# Mutating a minibinder against a UPF0758 domain-containing protein

The target is a UPF0758 domain-containing protein from Methanomicrobia.

Target sequence: MDNSKDSITILDLPPNEKPRERLAKVGEKNLSNAELLAIILRTGSKGNTAIDLATNLLRKYNGDMKQLFSADIQELSKIKGIGLAKAAQIKACFELARRMFEKKSIFKRL

Starting binder sequence: MEEFDYKEFEKELYEVVDKLADELEKEPELTLLDKITLLNEFVEAFAEAREEGVSPEEAEKRAWEKYNVLREEFKEEREAEKAQ

Predicted structure:
């Protein structure tokens, strides 16, 4: 029974459940980047879960959200499991987040 | 040309996302997850229509139709929860 203080592993690899429930329970600041992306992607593709797809996407960009933010829709839509719709969802969510932070003046533009 | 113009699509997308942001702000009773779901379904409908060659205006119309149906379903769910 381990682990209260070192329970980062629970955050690293939830099964394909439930980044959305974790968002509600622990808040967005306690989710991994893959979990946050899975919420944006909502569903996977071809039986892959959204978390699997998000993990593969991050790996392609070296785990670097700034590289992911910089990719255009054409580049994103060429990745397996990411078509035009999911690429558009990623970019739309980033744009909405950017606008929300500009209203609050908390973060720089991307 | 039949090739998809990704640059023009991205410009169109940001224009409709601007309108979507304004509409989502009008729904304070919806949860964050409700709003993410609305965004996902709106953008999916818009993108799929554009990929099929539907005009930007008609694609936007279809996206709003989907948004409005789902928004009402979510509003009914939130009202039912409050009635508890």
């Amino acid at each position: 029974m381990d682990n209260s203080k070192d329970s980062i592993t629970i955050l690293d690899l939830p099964p394909n459940e439930k980044p959305r429930e974790r968002l509600a329970k622990v808040g967005e600041k306690n989710l991994s980047n893959a979990e946050l992306l899975a919420i944006i992607l909502r569903t996977g593709s071809k039986g892959n879960t959204a978390i699997d797809l998000a993990t593969n996407l991050l790996r392609k960009y070296n785990g670097d959200m700034k590289q992911l933010f910089s990719a255009d829709i054409q580049e994103l839509s060429k990745i397996k499991g990411i078509g035009l719709a999911k690429a558009a969802q990623i970019k739309a969510c980033f744009e909405l987040a950017r606008r929300m932070f500009e209203k609050k003046s908390i973060f720089k533009r991307l | 040309m039949e090739e998809f113009d990704y640059k023009e699509f991205e410009k169109e997308l940001y224009e409709v996302v601007d309108k979507l942001a304004d509409e989502l702000e009008k729904e304070p009773e919806l949860t964050l997850l409700d709003k993410i779901t609305l965004l996902n379904e709106f953008v999916e409908a818009f993108a799929e229509a554009r990929e099929e060659g539907v005009s930007p205006e008609e694609a936007e119309k279809r996206a709003w139709e989907k948004y409005n149906v789902l928004r009402e379903e979510f509003k009914e769910e939130r009202e039912a929860e409050k009635a508890q």

All structures and binding effects described here are computed predictions, not experimental measurements.

## 1. Mutant F9L/L13F/L39F/E51Y

The F9L/L13F/L39F/E51Y mutant's predicted grip on the target is far looser than that of its parent, the starting design. In the parent, Phe9 and Leu13 of helix 1 meet target Ala88, while Leu39 of helix 2 covers target Ala92 and Leu96, and Glu51 lies against target Leu84. The mutant cannot be placed reliably, so contacts cannot explain the loss.

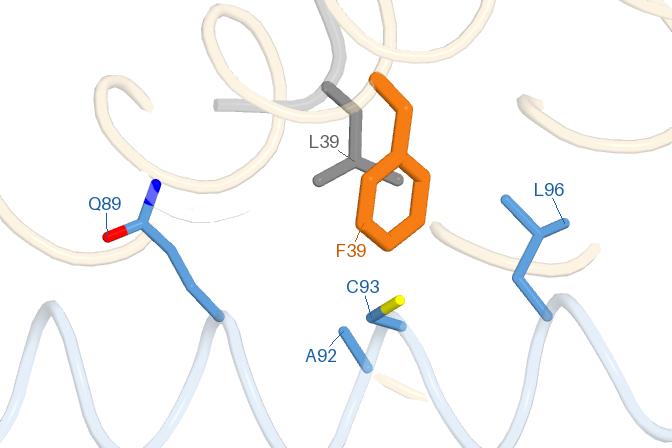
L39F near target Gln89, Ala92, Cys93 and Leu96, with the old side chain gray, the new one orange and target residues blue. Dashes in these pictures mark polar contacts in a single prediction; the text counts only contacts that most of the models share.

## 2. Mutant L13Y/Y14F/E25D

With L13Y/Y14F/E25D, computed binding comes out much weaker than for the parent. Binder Leu13 and Tyr14 originally rest on target Ala88 and Glu95 respectively, and Glu25 pairs with target Lys103. No trustworthy complex emerges. Tyrosine may be too bulky at position 13, although that change is not isolated.

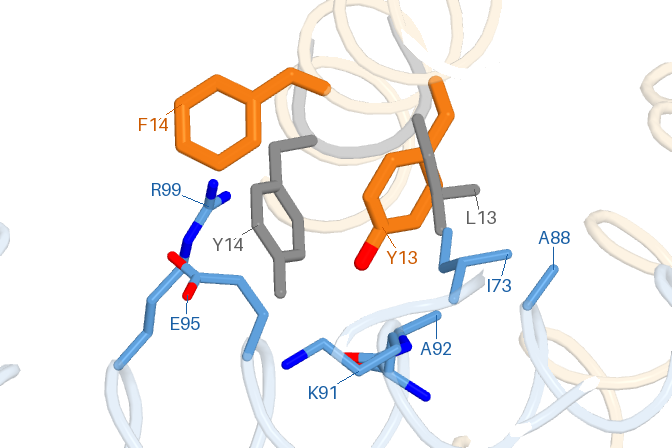
L13Y and Y14F beside target Ala88, Ala92 and Glu95.

## 3. Mutant E3P/I36L/T37D

Against the parent, E3P/I36L/T37D wins on predicted affinity. Binder Thr37 offers a hydrogen bond to target Arg20, whereas Asp37 forms salt bridges with target Arg20 and Arg42. A carboxylate between two arginines plausibly explains the gain, since position 36 still touches target Ile39 and loop position 3 still lacks a lasting contact. All three mutations are carried forward.

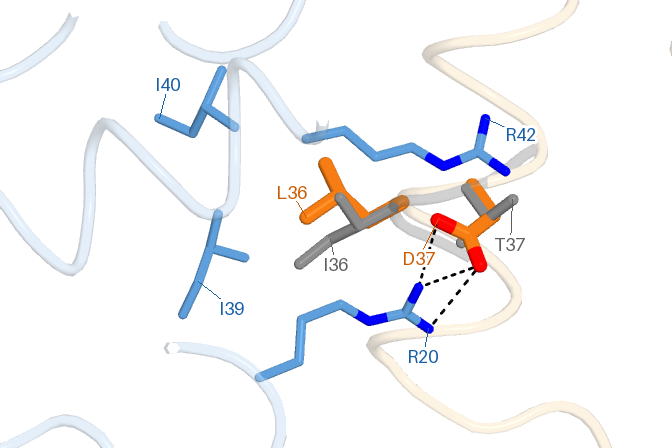
I36L and T37D with target Arg20, Ile39, Ile40 and Arg42.

## 4. Mutant E41Y/A47G/E51D

E41Y/A47G/E51D leads to a large loss of predicted affinity. Binder position 41 trades its salt bridge to target Arg42 for a hydrogen bond and packing. Gly47 only grazes target Leu84, where alanine sits against both Leu84 and Ala85, while Asp51 keeps its contact with that leucine. The missing charge and methyl group may both matter, as may glycine's tendency to destabilize helices.

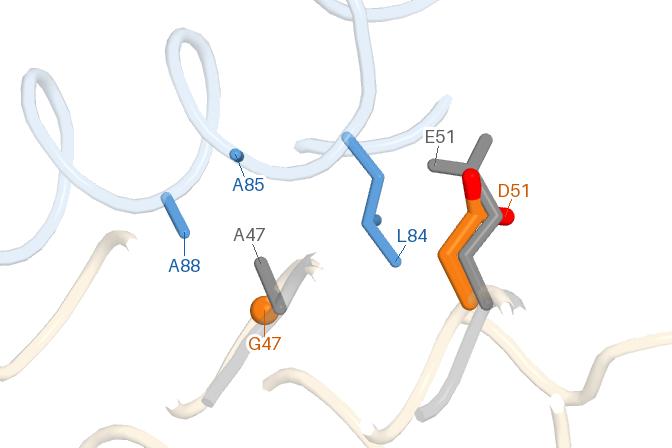
A47G and E51D opposite target Leu84, Ala85 and Ala88.

## 5. Mutant A21K/L24W/N40L

Here A21K/L24W/N40L is examined, and modelled binding is enhanced. In helix 1, Lys21 lies along target Leu96 and Arg99, which alanine scarcely reaches, and Trp24 adds a contact with that same leucine. Binder Leu40 gives up asparagine's hydrogen bond to the backbone of target Ile40, but nestles against target Ile40, Arg42 and Gln89. Greater nonpolar burial probably outweighs the lost bond. This mutant becomes the parent.

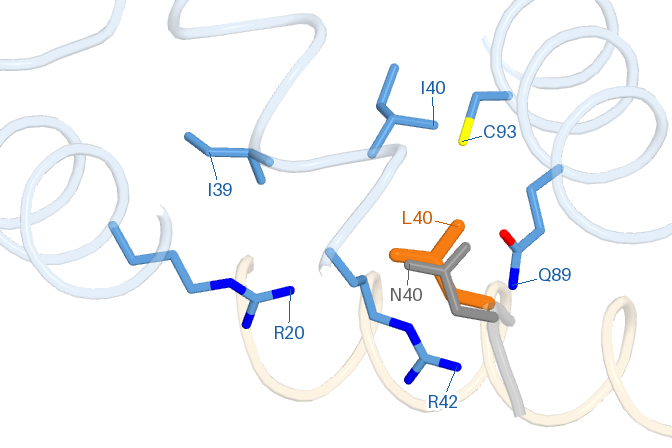
N40L among target Ile39, Ile40, Arg42 and Gln89.

## 6. Mutant L33K/E41Y/A47M

The L33K/E41Y/A47M mutant is predicted to hold the target far more loosely. In the parent, Leu33 leans on target Arg20 and Leu23, Glu41 pairs with target Arg42, and Ala47 abuts target Leu84 and Ala85. Without a dependable mutant complex, repulsion at 33, a lost charge at 41 and crowding at 47 remain conjectures.

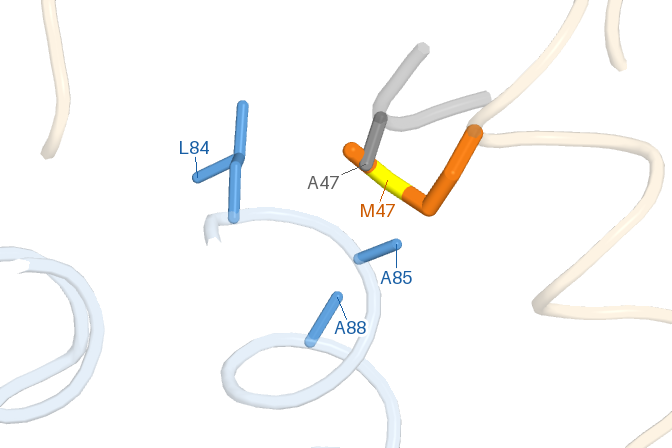
A47M beside target Leu84, Ala85 and Ala88.

## 7. Mutant E10V/L36F/L40F

With E10V/L36F/L40F, modelled binding comes out much weaker than the parent's. Binder Val10 retains contact with target Ile73, Phe36 remains marginal, and Phe40 additionally reaches target Ile39. Elsewhere, binder Val17 loses target Glu95, and Lys21 loses target Arg99. The larger rings may shift the binder enough to disturb helix 1.

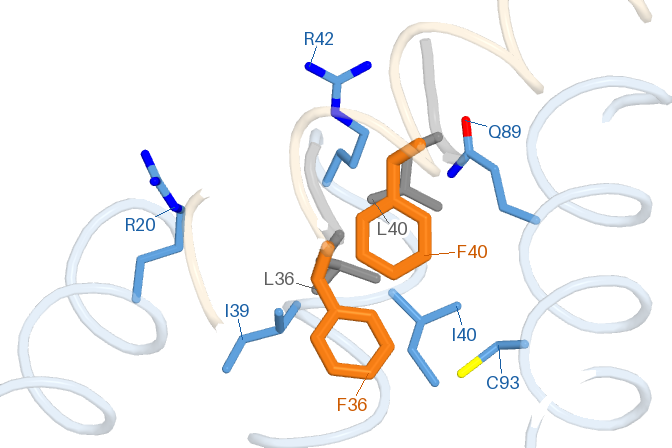
L40F and L36F with target Ile39, Ile40, Arg42 and Cys93.

## 8. Mutant L13K/D37A/E51I

Against the parent, L13K/D37A/E51I loses heavily on predicted affinity. No reliable binding mode is found, leaving only the old contacts to reason from. Lysine would put a charge where binder Leu13 meets target Ala88 and Ala92, and Ala37 cannot form a salt bridge with target Arg20. The effect of Ile51 near target Leu84 is unknown.

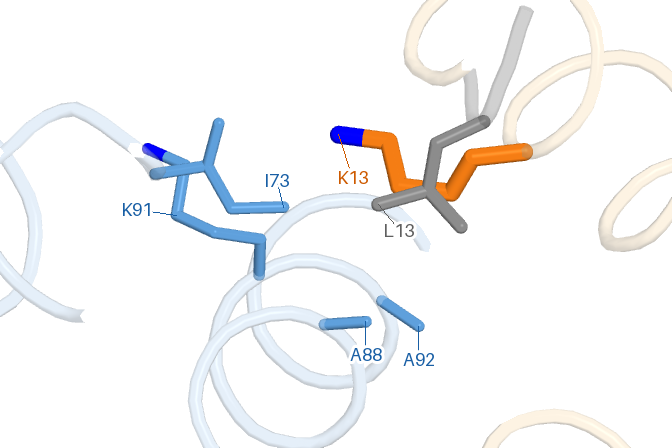
L13K near target Ile73, Ala88, Lys91 and Ala92.

## 9. Mutant F9L/E10K/D18E/L33V

F9L/E10K/D18E/L33V brings a loss of predicted affinity. Binder Phe9 spans target Ile73, Leu84 and Ala88, but leucine reaches only Leu84, and binder Lys10 largely lets go of target Ile73. Glu18 preserves the salt bridge to target Arg99, and Val33 still touches target Arg20 and Leu23. Thinner packing is a likely cause, perhaps compounded by binder Arg78 approaching target Arg20, although binder Glu77 gains a salt bridge there.

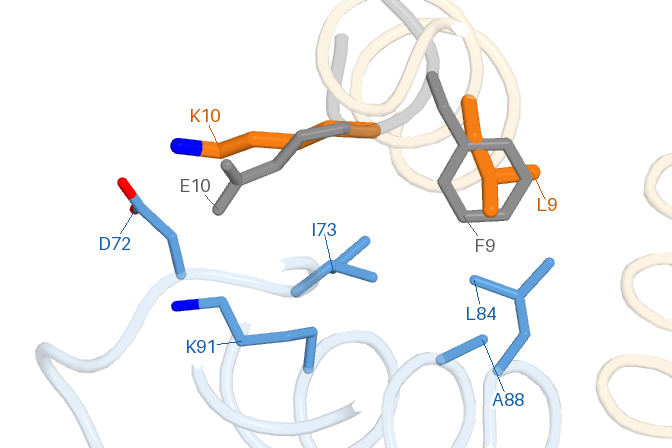
F9L and E10K with target Asp72, Ile73, Leu84 and Ala88.

## 10. Mutant F9Y/E44D/A47E

When F9Y/E44D/A47E is examined, computed binding is greatly diminished. Binder Tyr9 keeps phenylalanine's partners, but shortening Glu44 breaks its salt bridge to target Arg42. Glu47 still meets target Leu84 and Ala85, while binder Glu51 loses that leucine. Too little reach at 44 and too much bulk at 47 could each contribute.

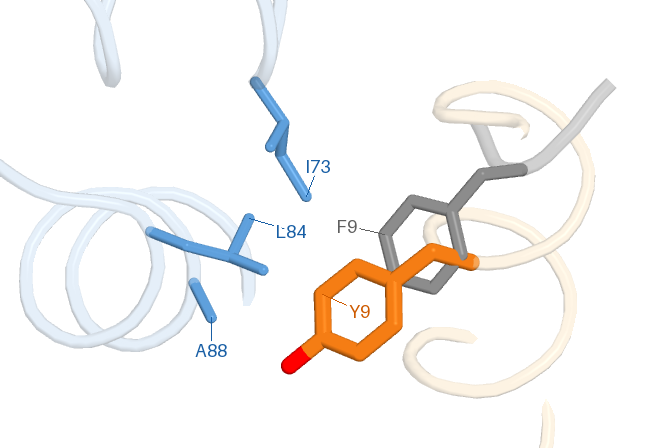
F9Y against target Ile73, Leu84 and Ala88.

## 11. Mutant V17M/W24I/L39I

The expected grip of V17M/W24I/L39I is looser than the parent's. Binder Ile24 loses the tryptophan's contact with target Leu96, apparently for lack of reach. Met17 keeps target Ala92, Glu95 and Leu96 but drops Arg99, while binder Ile39 touches target Leu96 just as leucine does.

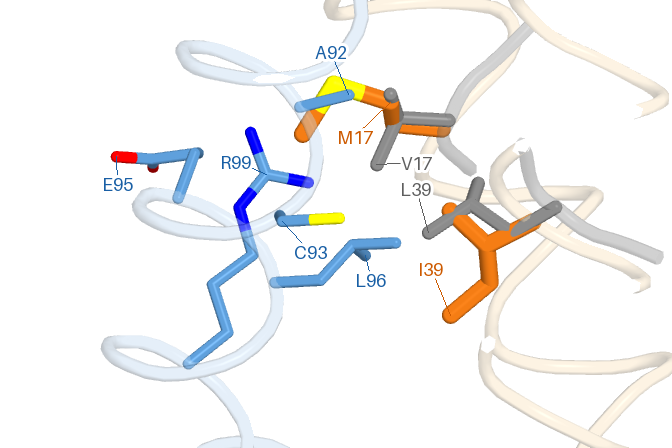
V17M and L39I near target Ala92, Glu95, Leu96 and Arg99.

## 12. Mutant E10D/D37K/E44Q

With E10D/D37K/E44Q, predicted binding is weaker than for the parent. Binder Lys37 abandons the salt bridge with target Arg20, Gln44 reduces the one with target Arg42 to a hydrogen bond, and Asp10 merely brushes target Ile73. The result suggests that these arginines prefer acidic partners.

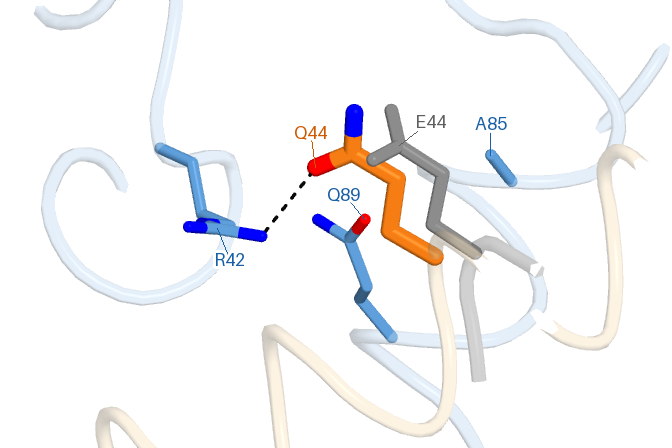
E44Q with target Arg42, Ala85 and Gln89.

## 13. Mutant F4Y/E10Q/Y14L

Against the parent, F4Y/E10Q/Y14L loses on computed affinity. Binder positions 4, 10 and 14 still meet target Leu84, Ile73 and Glu95 respectively, and the backbone hydrogen bond between position 14 and target Arg99 persists. The contacts therefore leave this loss unexplained.

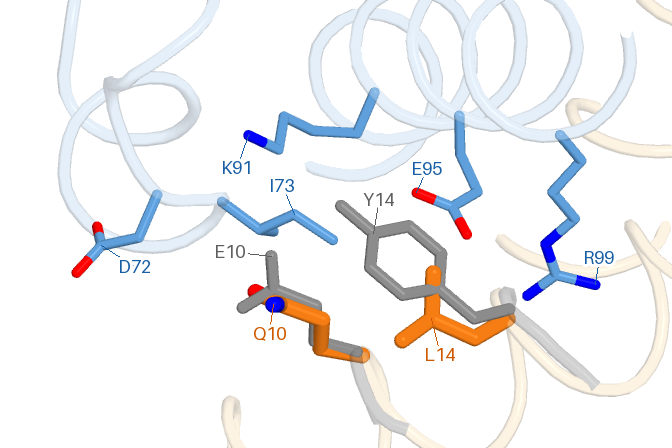
Y14L and E10Q beside target Ile73, Lys91, Glu95 and Arg99.

## 14. Mutant E10Q/E25L/L39F/A49L

E10Q/E25L/L39F/A49L yields a gain in predicted affinity. Where the parent's Leu39 touches only target Leu96, Phe39 also covers target Ala92 and Cys93. Binder Gln10 stays on target Ile73, Leu25 skims target Met100, and Leu49 has no stable partner. Fuller coverage by the ring is the likeliest explanation, though not an isolated one, and would imply that mutant 1 suffers from the changes accompanying L39F. All four mutations pass into the parent.

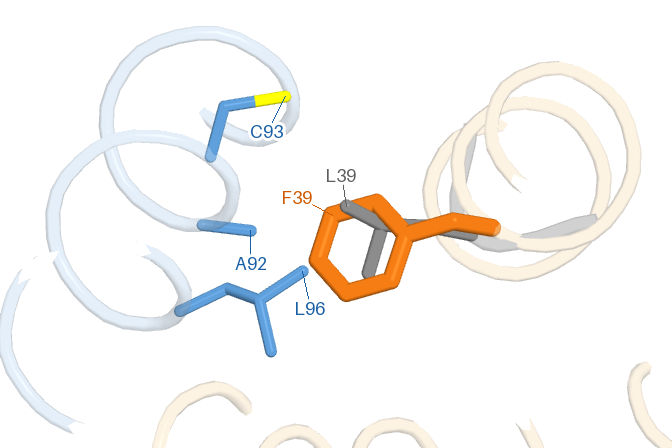
L39F against target Ala92, Cys93 and Leu96.

## 15. Mutant L33V/E41S/A47D

Here L33V/E41S/A47D is examined, and predicted binding is sharply diminished. Binder Ser41 loses glutamate's salt bridge and packing with target Arg42, and Val33 exchanges target Arg20 for Ala24 while keeping Leu23. Binder Asp47 still meets target Leu84 and Ala85, but that nonpolar surface probably suits a carboxylate poorly.

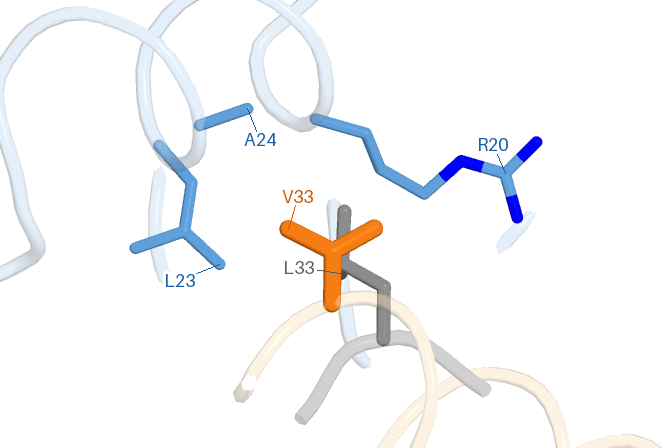
L33V with target Arg20, Leu23 and Ala24.

## 16. Mutant Y14H/E48D/E51Y

The modelled grip of Y14H/E48D/E51Y is about as tight as before. Binder His14 keeps target Glu95 and Arg99 but loses Lys91, and binder Gln10 slips off target Ile73. Asp48 remains peripheral, and Tyr51 takes glutamate's place against target Leu84. These positions appear to tolerate the changes, unless opposing effects cancel. The parent is retained.

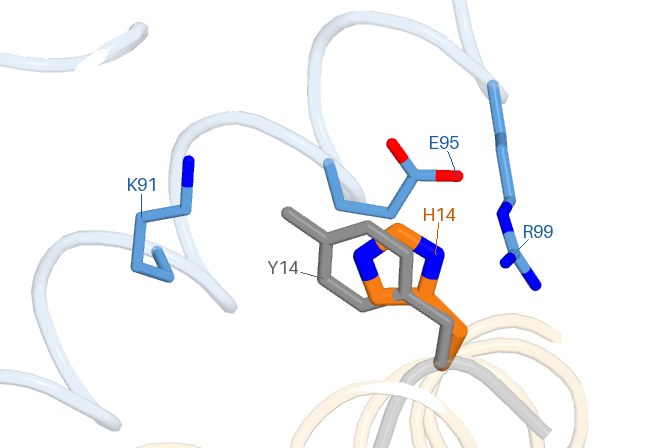
Y14H near target Lys91, Glu95 and Arg99.

## What the target asks of a binder

The best design is mutant 14, which carries E3P/E10Q/A21K/L24W/E25L/I36L/T37D/L39F/N40L/A49L and is predicted to bind far better than the start, with a confidently modelled interface.

Final binder sequence: MEPFDYKEFQKELYEVVDKLKDEWLKEPELTLLDKLDLFLEFVEAFAELREEGVSPEEAEKRAWEKYNVLREEFKEEREAEKAQ

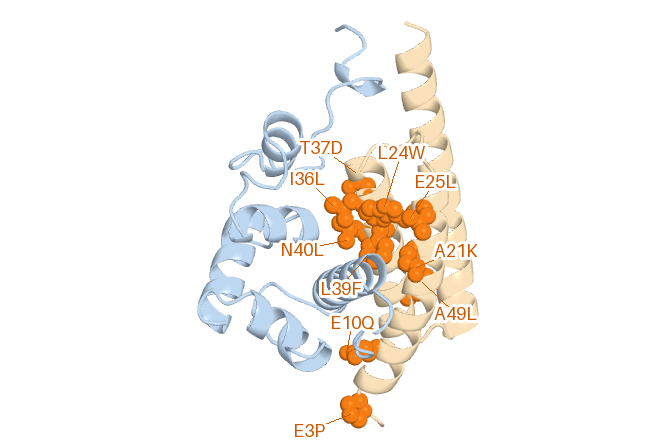
The final complex, with the target pale blue, the binder pale orange and side chains that differ from the start as orange spheres.

Because mutations always come in groups, preferences at single positions are inferences. The predictions favor broad nonpolar coverage of the target helix running from Leu84 to Met100. Binder Phe4, Tyr6 and Phe9 cover one end, Leu13, Val17, Phe39 and Val43 the middle, and Trp24 and the long chain of Lys21 the other. Alongside, binder Leu33 and Leu40 supply aliphatic packing against target Leu23 and Ile40 respectively.

The predictions also favor acidic side chains facing the target's arginines: binder Asp37 for Arg20, Asp18 for Arg99 and Glu41 for Arg42. Binder Glu44 also seems worth keeping, although its salt bridge is absent from the final model.

Finally, they favor leaving binder Leu13 and Ala47 alone. Every mutant with an aromatic or lysine at 13, or with glycine, methionine or an acid at 47, shows a large predicted loss. They also weigh against removing the acids at 37 and 41, shrinking the aromatics at 9 and 24, and placing phenylalanines at both 36 and 40.